A binder at this site has to cover exposed hydrophobic side chains while accommodating the acidic residues and backbone polar groups among them. The target is a YkgJ family cysteine cluster protein from a Candidatus Bathyarchaeota archaeon, and the starting design is a 65-residue minibinder. All structures and outcomes are computed, and none has been tested by experiment.

Target sequence: MHCLHCGKCCHRTEMELSLKDIQRLASAGFRPEDFITVHGDVPRLRNVNGWCYFYDPFKRRCKAYKLRPLGCRIYPVIYVEGEGFTLDKLCPMRHTVSEKEFKLKAKTLKKLLAKIDLERKAFLTLL

Starting design: MKQSERIEPLANRLFLASIQLIQAIRKSARNGNSEADKKEVRSKFKRFEKIAKLLEKELKKFLNQ

The binder's first helix runs from target Ala122, Phe123 and Leu126, past the Asp41 loop, to target Pro32, Glu33 and Ile36. Its second helix also meets Asp41 and Phe123. Each design is built on, and compared with, the reference, meaning the best design so far.

## Design 1: position 13

Adding p.Arg13Ala to the binder should leave predicted binding about the same. In the first helix, Arg13 touches target Phe123 and forms a salt bridge and a backbone hydrogen bond with target Asp41. Alanine can form neither through its side chain, but the complex is not modelled reliably, so the tolerance is unexplained. The edit is not kept.

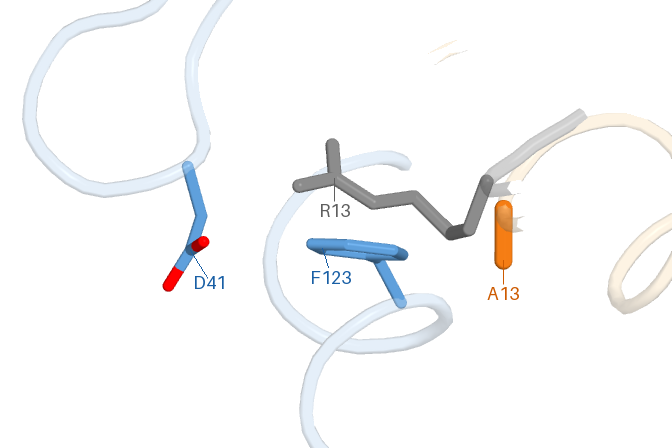
The edit p.Arg13Ala near target Asp41 and Phe123, with the old side chain gray, the new one orange and target residues blue. These views use one predicted model apiece and draw its polar contacts as dashes; the text goes by what most predictions agree on, which may be fewer bonds.

## Design 2: positions 19, 23 and 50

Together, p.Ile19Phe, p.Gln23Met and p.Lys50Ser probably impair predicted binding. Binder Ile19 rests against target Pro32, Glu33 and Ile36, binder Gln23 hydrogen-bonds to the backbone there, and binder Lys50 grazes target Leu127. Crowding by phenylalanine or loss of the glutamine amide could be responsible, but no dependable placement emerges. All are discarded.

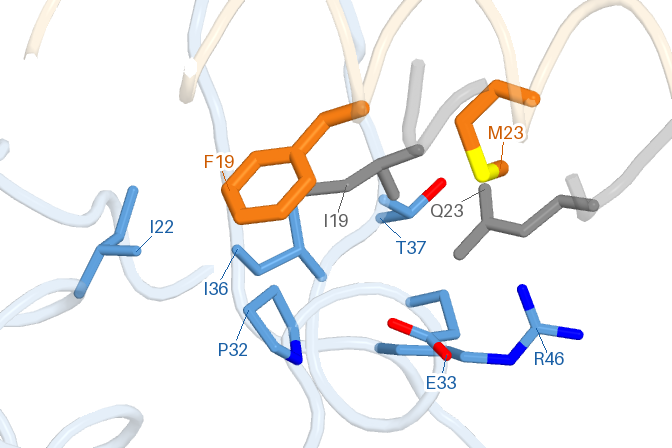
The edits p.Ile19Phe and p.Gln23Met near target Pro32, Glu33 and Ile36.

## Design 3: position 9

The predicted effect of p.Pro9Ile on binding, judged against the reference, is an improvement. Isoleucine keeps proline's contacts with target Ala122 and Leu126 and also reaches Phe123. It plausibly covers this hydrophobic patch better while restoring a backbone NH to the first helix. Elsewhere, binder Arg13 bonds to the target Glu119 backbone and binder Leu54 meets target Leu127. This becomes the reference.

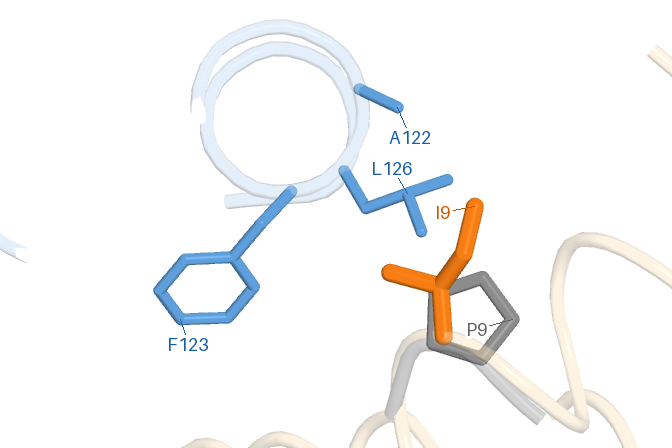
The edit p.Pro9Ile near target Ala122, Phe123 and Leu126.

## Design 4: position 19

With p.Ile19Val, the binder is predicted to outperform the reference. Both side chains contact target Pro32 and Glu33, so the contacts do not explain the gain, although the smaller valine may fit more easily. The edit joins p.Pro9Ile in the reference.

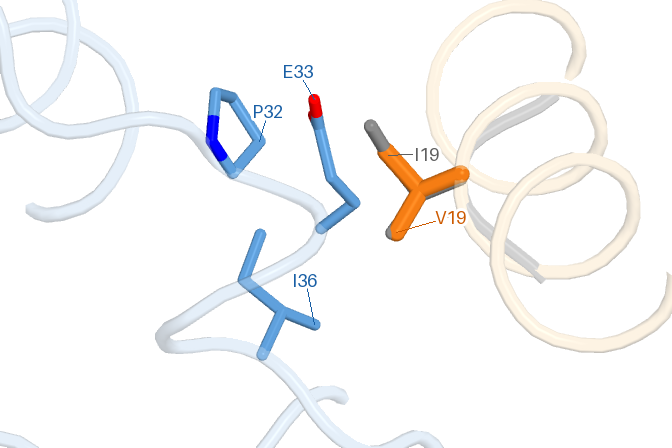
The edit p.Ile19Val near target Pro32, Glu33 and Ile36.

## Design 5: positions 15, 22 and 23

According to the prediction, p.Phe15Met, p.Ile22Glu and p.Gln23Asn make the binder no better or worse at holding the target. Methionine preserves the contact with target Pro32, and asparagine bonds to the backbone of target Ile36 but no longer Glu33. Binder Glu22 sits near the like-charged Glu33, which loses its salt bridge to binder Arg26. Gains and losses may cancel, and the reference stands.

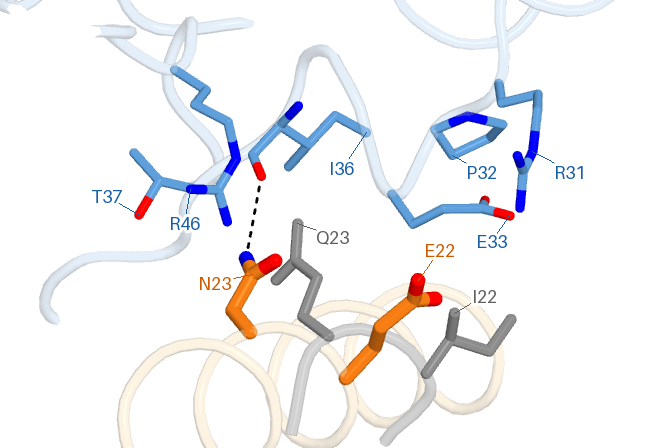
The edits p.Gln23Asn and p.Ile22Glu near target Pro32, Glu33 and Ile36.

## Design 6: position 13

For p.Arg13Tyr, the prediction is no real change from the reference. Tyrosine retains the backbone hydrogen bond to target Asp41 and the contact with Phe123, but loses the bond to target Glu119. As with alanine, a positive charge here appears dispensable. The edit is not adopted.

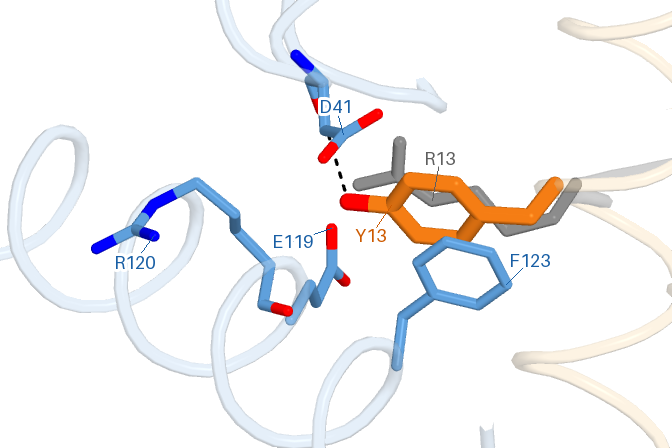
The edit p.Arg13Tyr near target Asp41, Glu119 and Phe123.

## Design 7: positions 6, 16 and 51

Adding p.Arg6Tyr, p.Leu16Ala and p.Ile51Phe should make predicted binding far weaker. The original residues touch target Leu126, Pro43 and Phe123, respectively. Alanine could leave a gap midway along the first helix, and the new rings could crowd their neighbours, but the geometry is too uncertain to tell. The set is dropped.

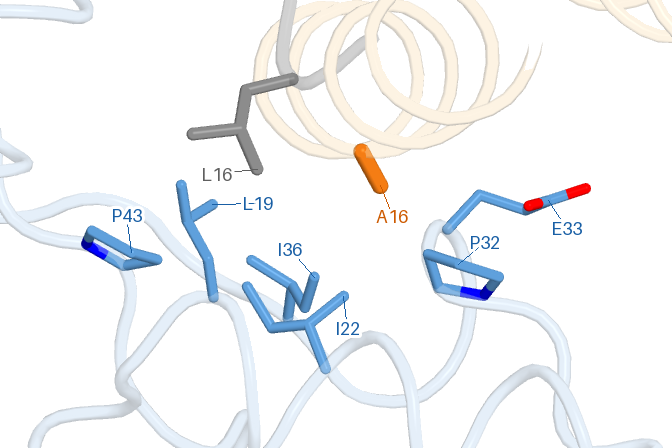
The edit p.Leu16Ala near target Leu19, Ile36 and Pro43.

## Design 8: position 12

The edit p.Asn12Gly probably impairs predicted binding. Binder Asn12 lies against target Leu19, which glycine scarcely reaches. Binder Leu16 picks up that contact, but binder Ile9 loses target Ala122 and Leu126. Glycine may also loosen the helix. Asparagine stays.

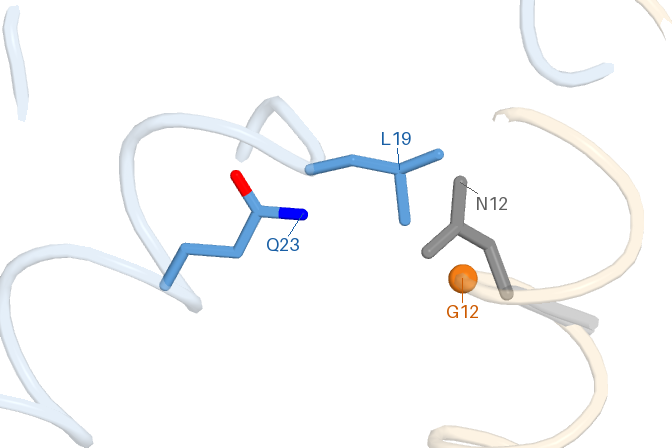
The edit p.Asn12Gly near target Leu19 and Gln23.

## Design 9: position 10

The computed effect of p.Leu10Ile is a reduction in binding. Either isomer touches target Leu126, while binder Leu54 shifts from target Leu127 to Leu126. Branching closer to the backbone may alter how the helices seat, though the contacts leave this open. Leucine is retained.

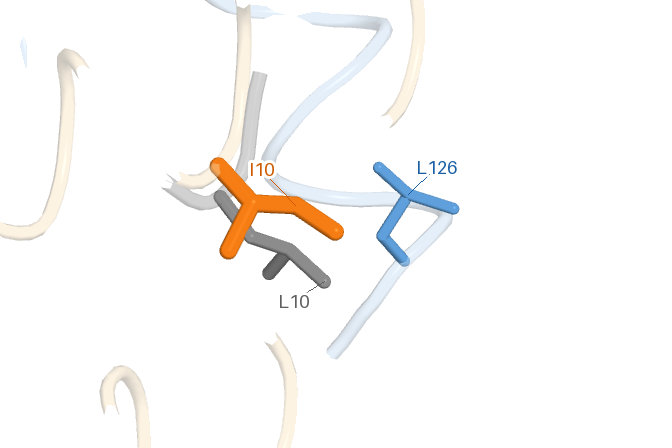
The edit p.Leu10Ile near target Leu126.

## Design 10: positions 23, 26 and 47

With p.Gln23Asn, p.Arg26Glu and p.Arg47Ala, the binder is predicted to fall far below the reference. Asparagine bonds only to the target Glu33 backbone. Binder Arg26 loses its salt bridges to target Glu33 and Asp34, and binder Arg47 its bridge to Asp41 and contact with Phe123. Neither replacement holds a stable contact. Poorer charge matching is a likely cause, but the edits are not separated, and none is kept.

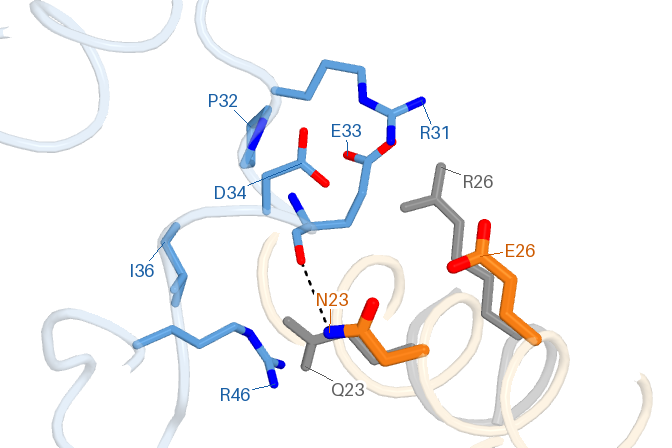
The edits p.Gln23Asn and p.Arg26Glu near target Glu33, Asp34 and Ile36.

## Design 11: position 23

According to the prediction, p.Gln23Asn alone leaves the binder's hold about the same. The shorter amide gives up target Glu33 but still bonds to the Ile36 backbone, and binder Leu16 and Val19 gain contact with that isoleucine. This suggests that design 10 suffers mainly from one or both arginine edits. The reference is unchanged.

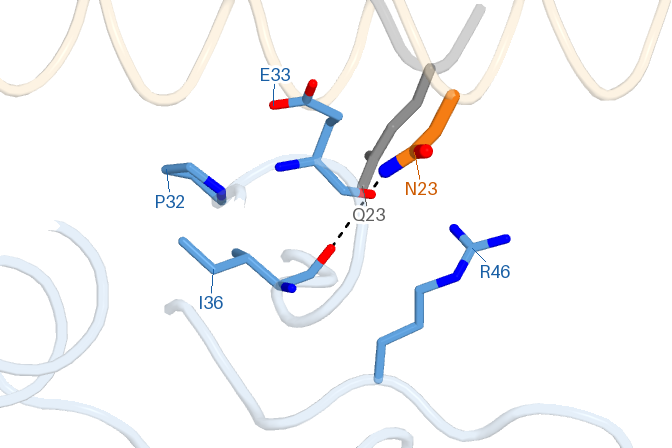
The edit p.Gln23Asn near target Glu33 and Ile36.

## Design 12: position 23

For p.Gln23Trp, the prediction is a large regression from the reference. Tryptophan bonds to the target Glu33 backbone and touches Arg46, but loses the bond to Ile36. Its bulky ring may fit poorly where smaller amides are accepted. The edit is rejected.

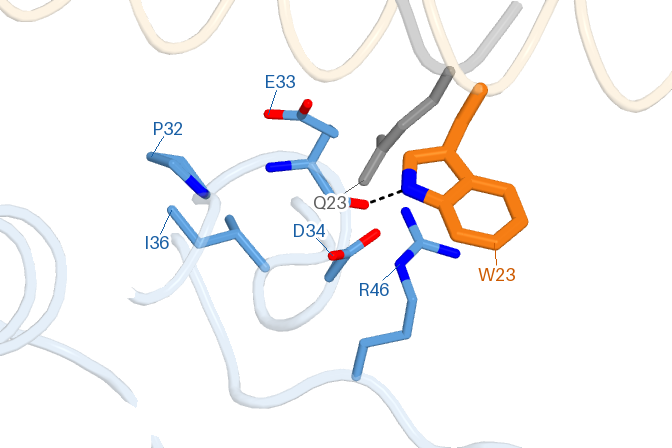
The edit p.Gln23Trp near target Glu33, Ile36 and Arg46.

## Design 13: position 54

Adding p.Leu54Ala should make predicted binding weaker. From the second helix, leucine reaches target Leu127, whereas alanine only brushes Leu126. Binder Ile9 also loses target Ala122, and binder Arg13 its bond to Glu119, suggesting that leucine steadies this end of the interface. It remains in place.

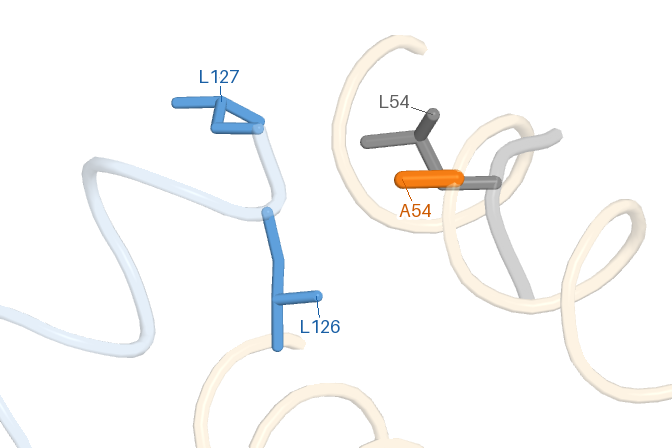
The edit p.Leu54Ala near target Leu126 and Leu127.

## Design 14: position 20

The edit p.Gln20Trp probably impairs predicted binding severely. Binder Gln20 lies against Val38 on a target strand, where a rigid indole may lack room. Without a trustworthy model of the complex, this is conjecture. Glutamine stays.

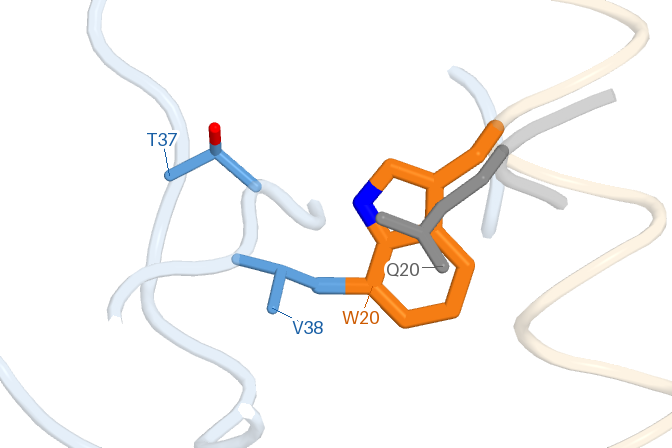
The edit p.Gln20Trp near target Thr37 and Val38.

## Design 15: positions 10, 12 and 13

The predicted effect of p.Leu10Tyr, p.Asn12Tyr and p.Arg13Met is a large reduction in binding. The tyrosines add bulk where the binder meets target Leu126 and Leu19, and methionine cannot reproduce arginine's bonds to target Asp41 and Glu119. Because position 13 tolerates alanine in the starting design, crowding seems more likely, but the binder's placement is unresolved. Nothing is carried forward.

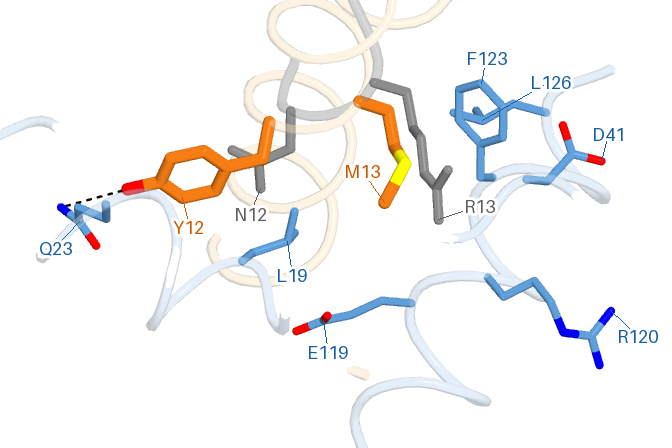
The edits p.Arg13Met and p.Asn12Tyr near target Leu19, Asp41, Glu119 and Phe123.

## Design 16: positions 13, 15 and 23

With p.Arg13Tyr, p.Phe15Val and p.Gln23His, the binder is predicted to outperform the reference by a wide margin. Tyrosine contacts target Leu19, Glu119 and Phe123 and bonds to the Asp41 backbone. Valine keeps target Pro32, and histidine bonds to the Glu33 backbone. Binder Leu16 gains target Ile36 and Val38, while binder Arg26 loses its salt bridges.

The smaller valine may let the helix settle closer. Tyrosine alone is neutral, however, and the other edits are not isolated, so credit belongs to the combination. It becomes the reference.

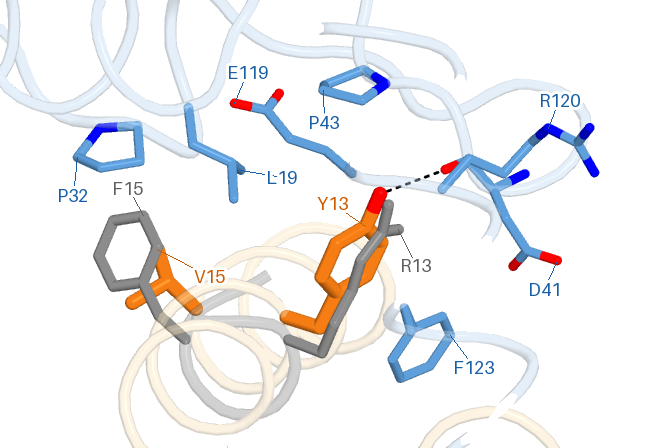
The edits p.Arg13Tyr and p.Phe15Val near target Leu19, Pro32, Asp41 and Phe123.

## Design 17: positions 9, 13 and 23

According to the prediction, p.Ile9Trp, p.Tyr13Leu and p.His23Asn make the binder far worse at holding the target. Tryptophan keeps target Ala122 but loses Phe123 and Leu126. Leucine lacks tyrosine's bond to target Asp41, and asparagine trades the Glu33 bond for a glancing contact with target Arg46. Binder Met1 and Arg6 also leave Leu126, suggesting a displaced helix. The set is discarded.

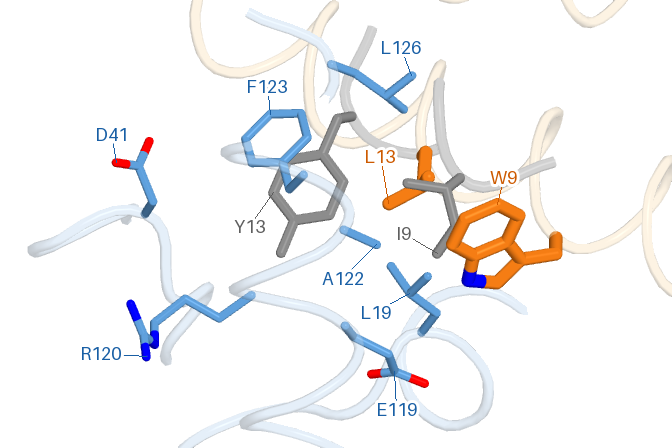
The edits p.Tyr13Leu and p.Ile9Trp near target Asp41, Ala122, Phe123 and Leu126.

## Resulting design and target preferences

Design 16 is the best overall, carrying p.Pro9Ile, p.Arg13Tyr, p.Phe15Val, p.Ile19Val and p.Gln23His. Its interface is modelled with confidence, and its predicted binding far exceeds that of the start.

Final sequence: MKQSERIEILANYLVLASVQLIHAIRKSARNGNSEADKKEVRSKFKRFEKIAKLLEKELKKFLNQ

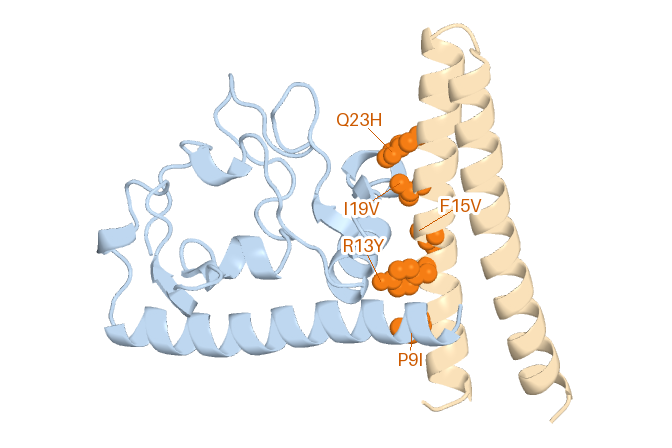
The final complex, with the target pale blue, the binder pale orange and side chains that differ from the start as orange spheres.

The predictions favor medium-sized aliphatic side chains over the target's patch from Ala122 to Leu127, supplied by binder Ile9, Leu10 and Leu54. Near target Pro32 they favor a compact valine at binder position 19. The best design pairs this with Val15, Tyr13 between target Leu19, Asp41 and Phe123, and a modestly sized hydrogen-bond donor, His23, facing the Glu33 backbone. It also retains Leu16 against target Ile36, Val38 and Pro43, and Arg47 beside target Asp41, though neither is tested alone.

The predictions disfavor tryptophan at binder positions 20 and 23, glycine at 12, isoleucine at 10 and alanine at 54. New aromatic rings at 6, 9, 10, 12, 19 and 51, and the replacement of Arg26 and Arg47, occur only within losing combinations, so they warrant caution without being individually ruled out.